# Side-chain requirements for an antibody against an ArnR1-like winged helix protein

A surface that mixes acidic, basic and hydrophobic groups poses a difficult chemical problem: a binder must cover the nonpolar side chains while finding partners for charges of both signs. The target here, an ArnR1-like winged helix-turn-helix domain-containing protein from Nitrososphaerota, presents such a surface to an antibody Fv. All structures are computed, and each shift in binding reflects a model's assessment of the predicted interface rather than a measurement.

Target sequence: MKYRSRSEIVRSILEAANAGQGASRTRLMYKSYLAYNQLKEYLGTLQENGLIDYEVGMRCYRITEKGIRLLELQNKMEEIAPINYVNKNS

Starting Fv: VH: QVQLVQSGAEVKKPGASVKVSCKASGYTFTSRNSNWMRQAPGQGLEWMGWIGPDGDFETYADKFQGRVTFTLDTSISTAYMELSRLRSDDTAVYYCARADRGENNDEIYWGQGTLVTVSS VL: DVVMTQSPLSLPVTLGQPASISCRSSQSLVNIIGLTALHWYLQKPGQSPQLLIYLVSNRASGVPDRFSGSGSGTDFTLKISRVEAEDVGVYYCMQNVEGHRTFGQGTKLEIK

Backbone model:
Amino acid sequence: MKYRSRSEIVRSILEAANAGQGASRTRLMYKSYLAYNQLKEYLGTLQENGLIDYEVGMRCYRITEKGIRLLELQNKMEEIAPINYVNKNS
Amino acid sequence: QVQLVQSGAEVKKPGASVKVSCKASGYTFTSRNSNWMRQAPGQGLEWMGWIGPDGDFETYADKFQGRVTFTLDTSISTAYMELSRLRSDDTAVYYCARADRGENNDEIYWGQGTLVTVSS
Amino acid sequence: DVVMTQSPLSLPVTLGQPASISCRSSQSLVNIIGLTALHWYLQKPGQSPQLLIYLVSNRASGVPDRFSGSGSGTDFTLKISRVEAEDVGVYYCMQNVEGHRTFGQGTKLEIK
């Protein structure tokens, strides 16, 4: 199992929530490789900052326009300075 | 126009339980956490915890762990807070709060508060 | 838990004069997306609390520009450039850096 930065984990959650109709909690856990309690903390922060919403009728999480902008910024940062996000030390 | 409307004031005896409801009126607007706070008379705000919009994620402040339960009825846009084994120092105004849906996270809606009085 | 410490706890101010409220956290409030999760609320007499400033320095909708927030690390400040009668109430700082919220003790602003 490789180590991931918090930024990479946030990206995985937002990308999963950006696909199709969104992502269920189970799909978010799968796509992010997070256990329930870990995902709960990430989702709490993402929702409080308006990056992700829950669609009650669809029972899924969807990325917001603000979340899409964050993904775009992350993509631009990765293009310029990828070494800031890469490190497995073992 | 969106409002959070809480259930009315309650008077309880020590050892009882209380269940406070918080219903979004108008359009359903938030798909985010429902937070619960309380404020004892003349005192500051105290966070009790939150429940996620899917009804399965919940976090309780340590002080309330084991005495408080949050539930959600998404079909009627209502959150519930139940506090058990009430003590006189649980006398407080209880508030629910939910974020506005959308890009701007600068609009937070608070309920009007529910006074719970615990007296013998 | 993150401890939030406000000063002063009581703030009598003459109308038209500036006011300043300090908030200190027991640890960094930088969250997992790199934002500083420090917010200010105002509770006017007889009302529910309302959001005033979010993420250190952003004014909530409808908040006059005489309110400003600043700070970094663990030290934060709310300023009112000219206090008006409608500003009376209790001001709270609040953090939600890791999903748990904690409030400062409150600063009661009064017109003297």
């Amino acid at each position: 199992m490789k180590y991931r930065s918090r930024s990479e984990i946030v990206r995985s959650i937002l990308e999963a929530a950006n696909a199709g109709q969104g992502a269920s909690r189970t799909r978010l856990m799968y796509k992010s490789y997070l256990a329930y309690n870990q995902l709960k903390e990430y989702l709490g922060t993402l929702q409080e900052n308006g990056l992700i919403d829950y669609e009650v009728g669809m029972r899924c999480y969807r990325i917001t326009e603000k979340g899409i902008r964050l993904l775009e910024l992350q993509n631009k940062m990765e293009e310029i300075a990828p070494i800031n996000y890469v490190n497995k030390n073992s | 126009q969106v409002q959070l409307v809480q259930s009315g004031a309650e008077v309880k005896k020590p050892g009882a339980s209380v269940k406070v409801s918080c219903k979004a009126s108008g359009y359903t607007f938030t798909s985010r956490n429902s937070n619960w706070m309380r404020q004892a008379p003349g005192q500051g705000l105290e966070w009790m915890g939150w429940i996620g919009p899917d009804g399965d994620f919940e976090t309780y402040a340590d002080k309330f762990q084991g005495r408080v339960t949050f539930t959600l009825d998404t079909s009627i846009s209502t959150a519930y807070m139940e506090l058990s084994r009430l003590r006189s120092d649980d006398t407080a105004v209880y508030y629910c709060a939910r974020a506005d849906r959308g890009e701007n996270n600068d609009e937070i809606y608070w309920g009007q508060g529910t006074l719970v009085t615990v007296s013998s | 838990d993150v401890v939030m410490t406000q000063s002063p706890l009581s703030l009598p101010v003459t109308l038209g004069q500036p006011a300043s409220i300090s908030c200190r956290s027991s640890q960094s409030l930088v969250n997992i997306i790199g934002l500083t999760a420090l917010h200010w609320y105002l509770q006017k007499p007889g009302q529910s609390p309302q959001l005033l400033i979010y993420l250190v320095s952003n004014r909530a909708s409808g908040v006059p520009d005489r309110f400003s927030g600043s700070g970094s690390g663990t030290d934060f400040t709310l300023k009112i450039s000219r206090v008006e009668a409608e500003d009376v109430g209790v001001y709270y700082c609040m953090q939600n850096v890791e999903g748990h919220r904690t409030f400062g003790q409150g600063t009661k602003l009064e017109i003297k």

Antibody residues are marked HC (heavy chain) or LC (light chain) and numbered sequentially along each chain; unmarked residues belong to the target. Initially, CDR-H2 lies against Arg25, Tyr36, Lys40 and Tyr54, CDR-L1 covers Val10 and Leu51, and CDR-L3 meets Glu48. Each design is made from and compared with the reference, the best design so far, and its changes are carried forward only if it replaces that reference.

## 1. HC Asp54 to Glu and LC Ile33 to Leu

Predicted affinity is essentially unchanged. HC Glu54 keeps the hydrogen bond to Tyr61 and adds a salt bridge with Arg25, while LC Leu33 adds Thr45 to its contacts with Val10, Asn49 and Leu51. Lost packing, between HC Asp56 and Arg25 and between HC Phe57 and Leu39, may offset these gains.

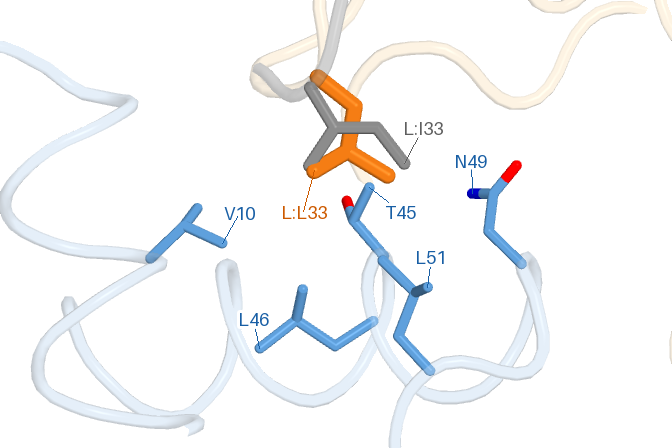
LC Ile33 to Leu beside Val10, Thr45, Asn49 and Leu51, with the old side chain gray, the new one orange and target residues blue. Here and below, any dashes link polar atoms that lie close in one sampled model; the text goes by what most predictions agree on, which may be fewer bonds.

## 2. LC Arg101 to Lys

This change is expected to leave affinity much as it was. Lysine preserves the salt bridge from CDR-L3 to Glu48, so the guanidinium group appears dispensable.

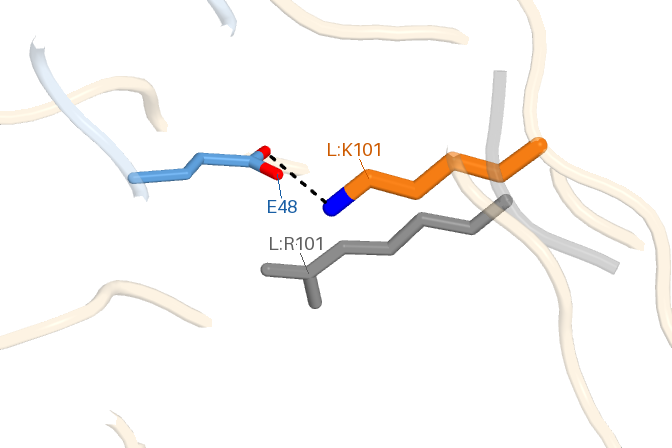
LC Arg101 to Lys beside Glu48.

## 3. HC Asp56 to Asn and HC Glu107 to Lys

Predicted binding holds steady. HC Asn56 gives up the salt bridge with Arg25 but retains the backbone hydrogen bond to Tyr36, suggesting that charge matters little here. HC position 107 makes no lasting contact in either form.

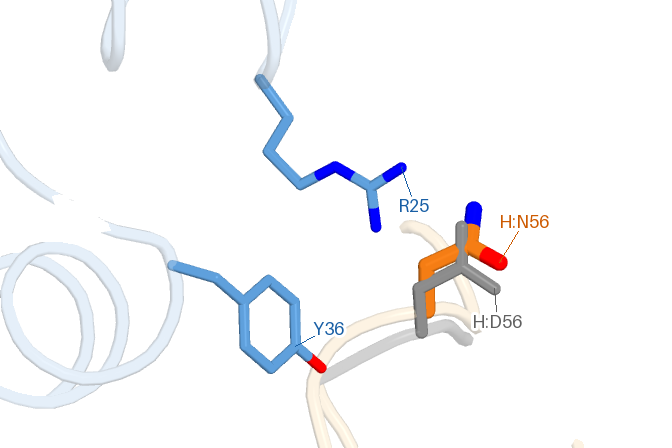
HC Asp56 to Asn near Arg25 and Tyr36.

## 4. HC Gly55 to Pro

Predicted affinity increases, and this design becomes the reference. Neither residue has a steady target contact. Elsewhere, HC Ser31 gains a hydrogen bond to Asp53, and some packing against Gln47 disappears. The contacts do not clearly explain the gain, although proline restricts the backbone and may hold CDR-H2 in a suitable shape.

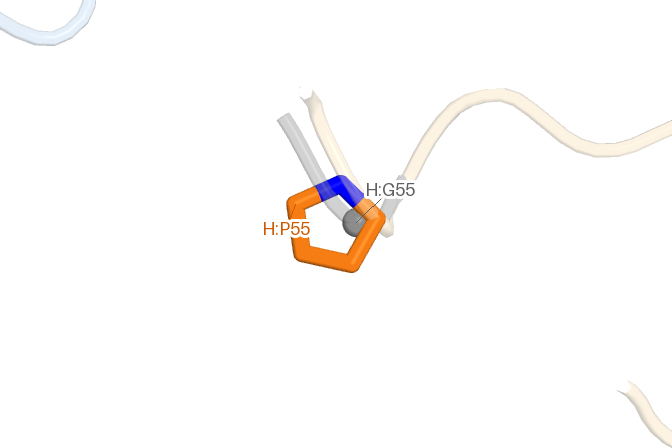
HC Gly55 to Pro, with no target residue close enough to draw.

## 5. HC Ser31 to Asn

Little change in affinity is predicted. Serine forms hydrogen bonds with Asp53 and, through its backbone, Gln47, whereas asparagine only grazes Tyr54. These CDR-H1 bonds therefore seem to contribute little.

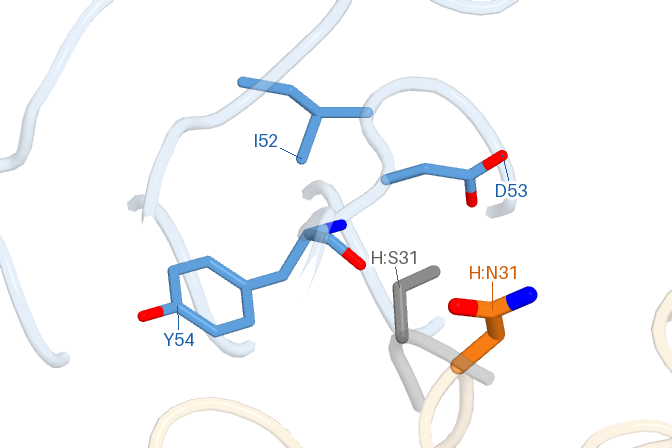
HC Ser31 to Asn alongside Ile52, Asp53 and Tyr54.

## 6. HC Asp54 to Lys and HC Glu58 to Asp

The pair is predicted to impair binding. In the reference, HC Asp54 forms a salt bridge with Arg25 and a hydrogen bond to Tyr61. Lysine loses both and brings a positive charge close to the arginine. Since HC Asp58 keeps the backbone bond to Lys40, the charge reversal is the likelier cause, though it is not tested alone.

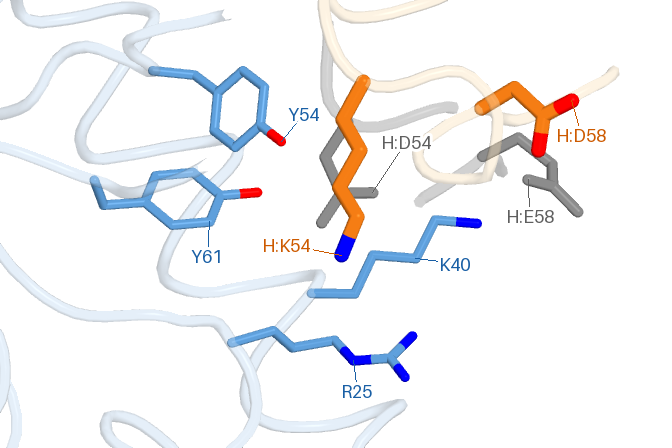
HC Asp54 to Lys and HC Glu58 to Asp, with Arg25, Lys40, Tyr54 and Tyr61.

## 7. LC Ile33 to Phe

Predicted affinity decreases. The ring keeps isoleucine's partners and also reaches Thr45, Leu46 and Leu70, while HC Ser31 loses its hydrogen bonds. More contact need not mean a better fit: a rigid aromatic group may be too bulky for this patch.

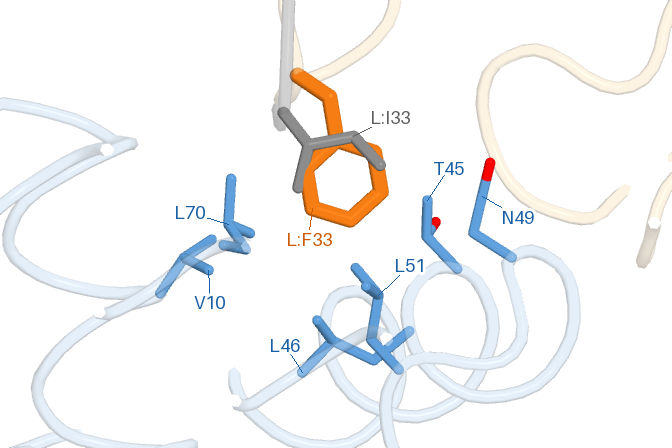
LC Ile33 to Phe among Val10, Thr45, Leu46, Leu51 and Leu70.

## 8. LC Arg101 to Tyr

Expected affinity stays about level. A hydrogen bond replaces the salt bridge with Glu48, suggesting that a neutral donor can serve this carboxylate as well as a cation does.

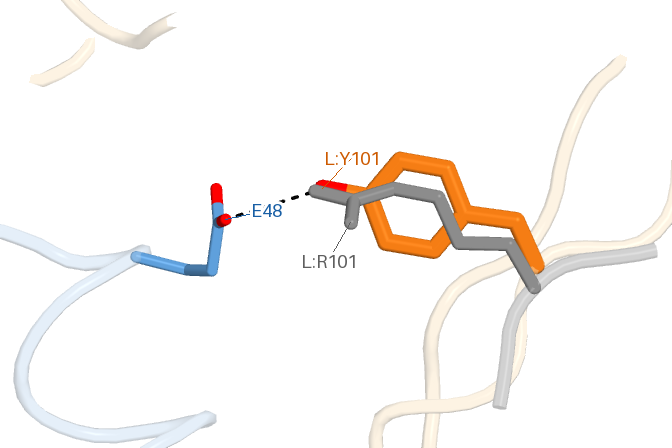
LC Arg101 to Tyr beside Glu48.

## 9. HC Asp54 to Val and HC Phe57 to Val

Together these changes are expected to reduce affinity. HC Val54 cannot make the polar bonds to Arg25 and Tyr61. The ring of HC Phe57 spans Arg25, Tyr36, Lys40 and Leu43, of which valine reaches only Lys40, and neighbouring backbone hydrogen bonds shift or break. Either change could account for the loss.

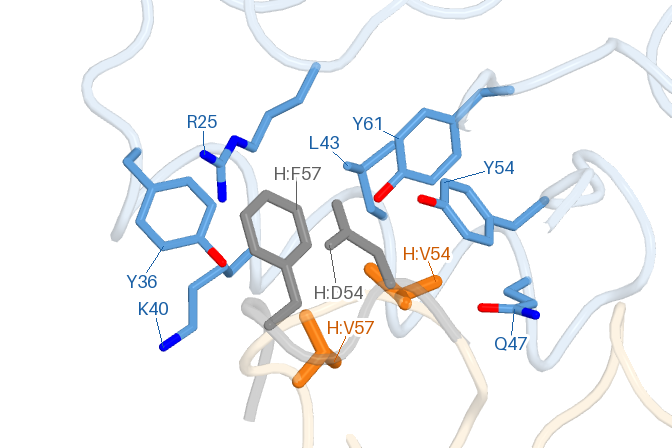
HC Asp54 to Val and HC Phe57 to Val, with Arg25, Tyr36, Lys40, Leu43 and Tyr61.

## 10. HC Glu103 to Asp

No appreciable effect on binding is predicted. The glutamate only brushes Lys66 and the shorter aspartate has no stable partner, so there is apparently little to lose.

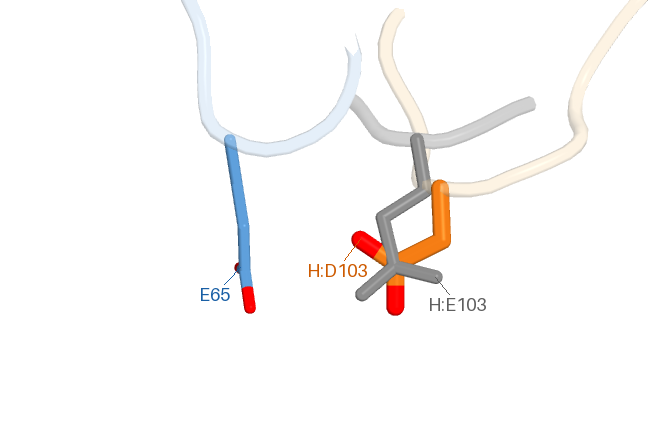
HC Glu103 to Asp near Glu65.

## 11. HC Asp56 to Glu and LC Ile33 to Thr

Predicted affinity decreases sharply. The antibody cannot be placed reliably on the target, so its new contacts are unknown. A smaller, polar threonine would plausibly cover Val10 and Leu51 poorly, but a cost from HC Glu56 cannot be excluded.

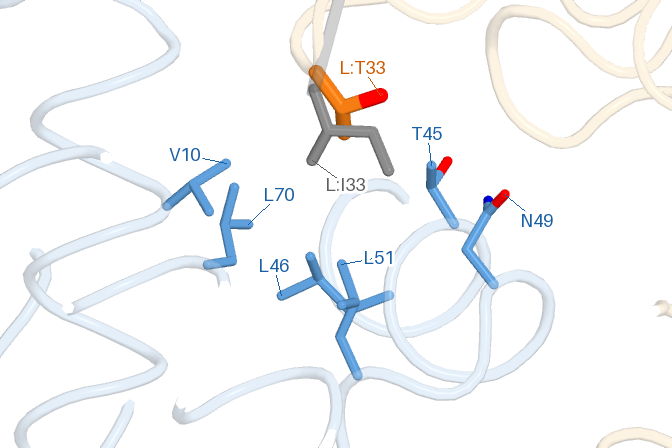
LC Ile33 to Thr, laid onto the earlier design's pose, near Val10, Thr45 and Leu51.

## 12. HC Asp56 to Gly and LC Ile33 to Leu

This combination is predicted to improve binding and becomes the reference. HC Gly56 loses the side-chain contacts with Arg25 but keeps the backbone bond to Tyr36, and the backbone of HC Pro55 now bonds to Arg25. LC Leu33 again adds Thr45. A better-seated loop and closer packing may both contribute, but their effects are not separated.

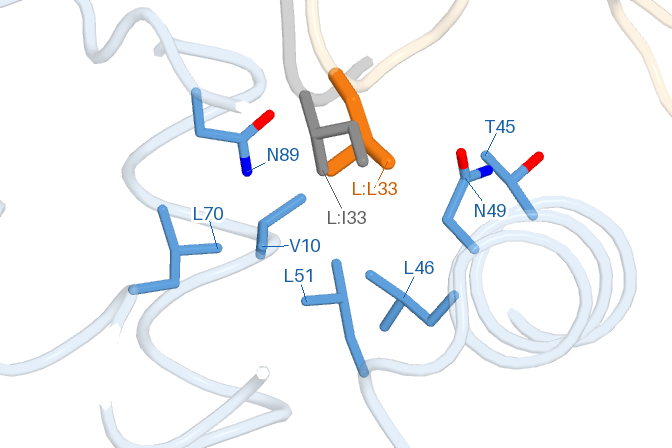
LC Ile33 to Leu among Val10, Thr45, Asn49 and Leu51.

## 13. HC Asp54 to Glu and LC Leu33 to Ile

A decrease in affinity is predicted. HC Glu54 retains aspartate's partners, but HC Pro55 loses its bond to Arg25 and LC Ile33 does not reach Thr45. A benefit from leucine and a cost from glutamate would also fit design 1, although neither is isolated.

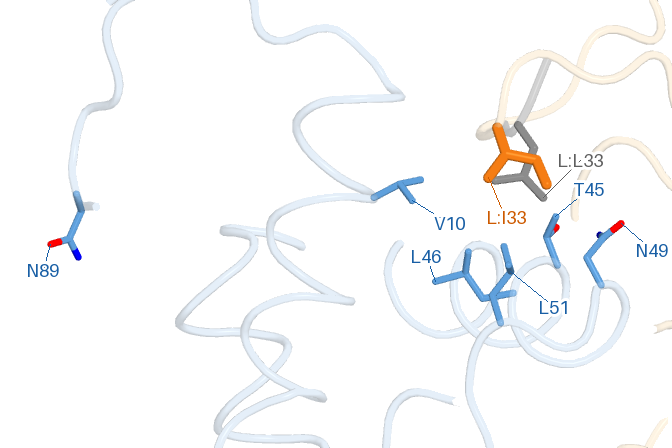
LC Leu33 to Ile among Val10, Thr45, Asn49 and Leu51.

## 14. HC Glu103 to Arg

The charge reversal leaves predicted affinity about the same. In this reference, the glutamate pairs with Arg69 and makes a backbone bond to Lys66, but also lies near the like-charged Glu65. Arginine makes no persistent contact, so lost attraction and relieved repulsion may cancel.

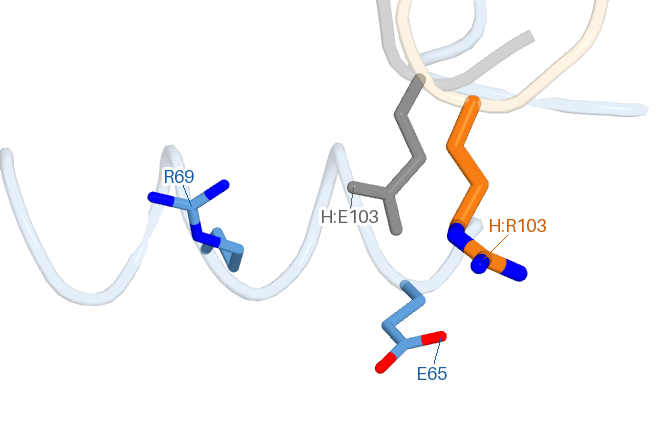
HC Glu103 to Arg near Glu65 and Arg69.

## 15. HC Asp100 to Ile and LC Glu98 to Ser

These changes are expected to enhance affinity, and both enter the reference. LC Ser98 stays against Glu41 without the former clash of negative charges, a plausible source of the gain. HC position 100 has no steady contact before or after, yet may influence CDR-H3, where HC Arg101 gains a salt bridge with Asp53 and HC Asn105 loses its bond to the Glu48 backbone. Either change may be responsible.

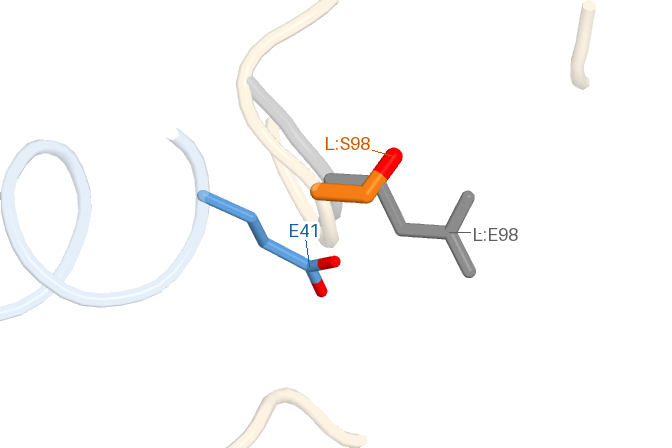
LC Glu98 to Ser beside Glu41.

## 16. HC Asp106 to Arg and LC Leu33 to Phe

Binding is predicted to be severely impaired. HC Asp106 only skims Gln47, whereas arginine places a positive charge near Lys66. LC Phe33 extends to Leu46, as in design 7. Charge repulsion may thus compound a poor steric fit.

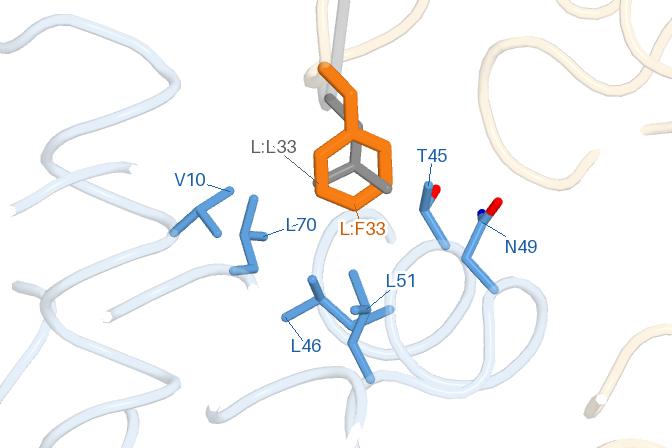
LC Leu33 to Phe among Val10, Thr45, Leu46 and Leu51.

## 17. HC Thr59 to Glu and HC Arg101 to Thr

Predicted affinity hardly moves. HC Glu59 rests against Lys40, which threonine scarcely reaches, while HC Thr101 gives up the salt bridge with Asp53. The effects may balance, or both may be small.

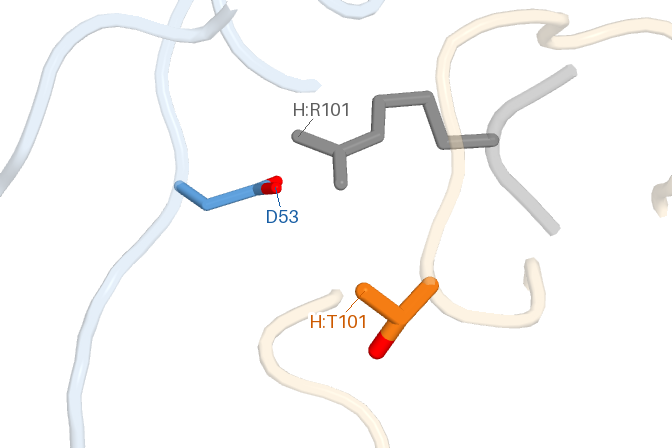
HC Arg101 to Thr beside Asp53, with the old binder laid onto the new pose.

## 18. LC Leu33 to Gly

This change is expected to reduce affinity greatly. Leucine's packing against Val10, Thr45, Asn49 and Leu51 gives way to glancing contact with Leu51 and Leu70. LC Asn96 and LC Ser98 also lose their contacts with Glu48 and Glu41, and new HC hydrogen bonds to Glu48 apparently fail to compensate. The leucine probably anchors this side of the interface.

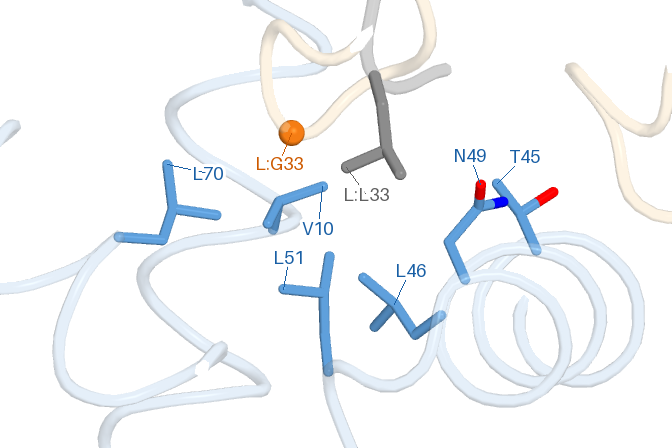
LC Leu33 to Gly among Val10, Thr45, Asn49, Leu51 and Leu70.

## What the target wants from a binder

Design 15 is the best overall, combining HC Gly55 to Pro, HC Asp56 to Gly, HC Asp100 to Ile, LC Ile33 to Leu and LC Glu98 to Ser. Its predicted binding is far better than that of the starting Fv, and its interface is modelled with moderate confidence.

Final Fv: VH: QVQLVQSGAEVKKPGASVKVSCKASGYTFTSRNSNWMRQAPGQGLEWMGWIGPDPGFETYADKFQGRVTFTLDTSISTAYMELSRLRSDDTAVYYCARAIRGENNDEIYWGQGTLVTVSS VL: DVVMTQSPLSLPVTLGQPASISCRSSQSLVNILGLTALHWYLQKPGQSPQLLIYLVSNRASGVPDRFSGSGSGTDFTLKISRVEAEDVGVYYCMQNVSGHRTFGQGTKLEIK

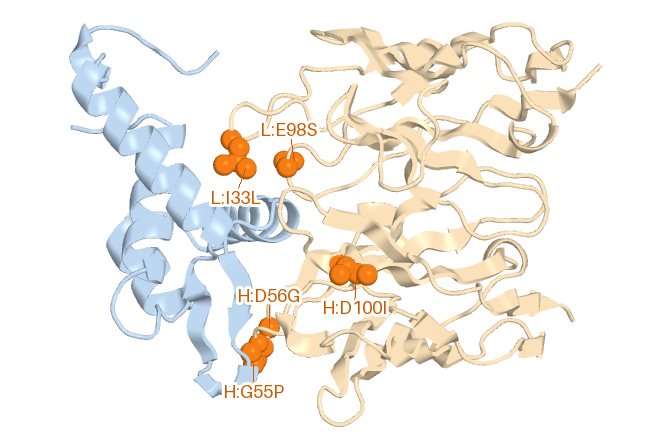
The final complex, with the target pale blue, the binder pale orange and side chains that differ from the start as orange spheres.

The predictions favor a medium-sized aliphatic side chain, probably best supplied by leucine, at LC position 33 against Val10, Thr45 and Leu51. In CDR-H2 they favor HC Asp54 facing Arg25 and Tyr61, followed by HC Pro55 and HC Gly56, which bond through their backbones, and the broad ring of HC Phe57. Near the target's acidic residues, they suggest a neutral side chain at LC position 98 and accept charged or neutral hydrogen-bond donors at LC position 101. HC positions 31 and 103 tolerate the changes tried.

The clearest choices to avoid are glycine and phenylalanine at LC position 33. On the weaker evidence of paired changes, the predictions also disfavor threonine there, loss of the acid at HC position 54 or the ring at HC position 57, and positive charges beside Arg25 or Lys66.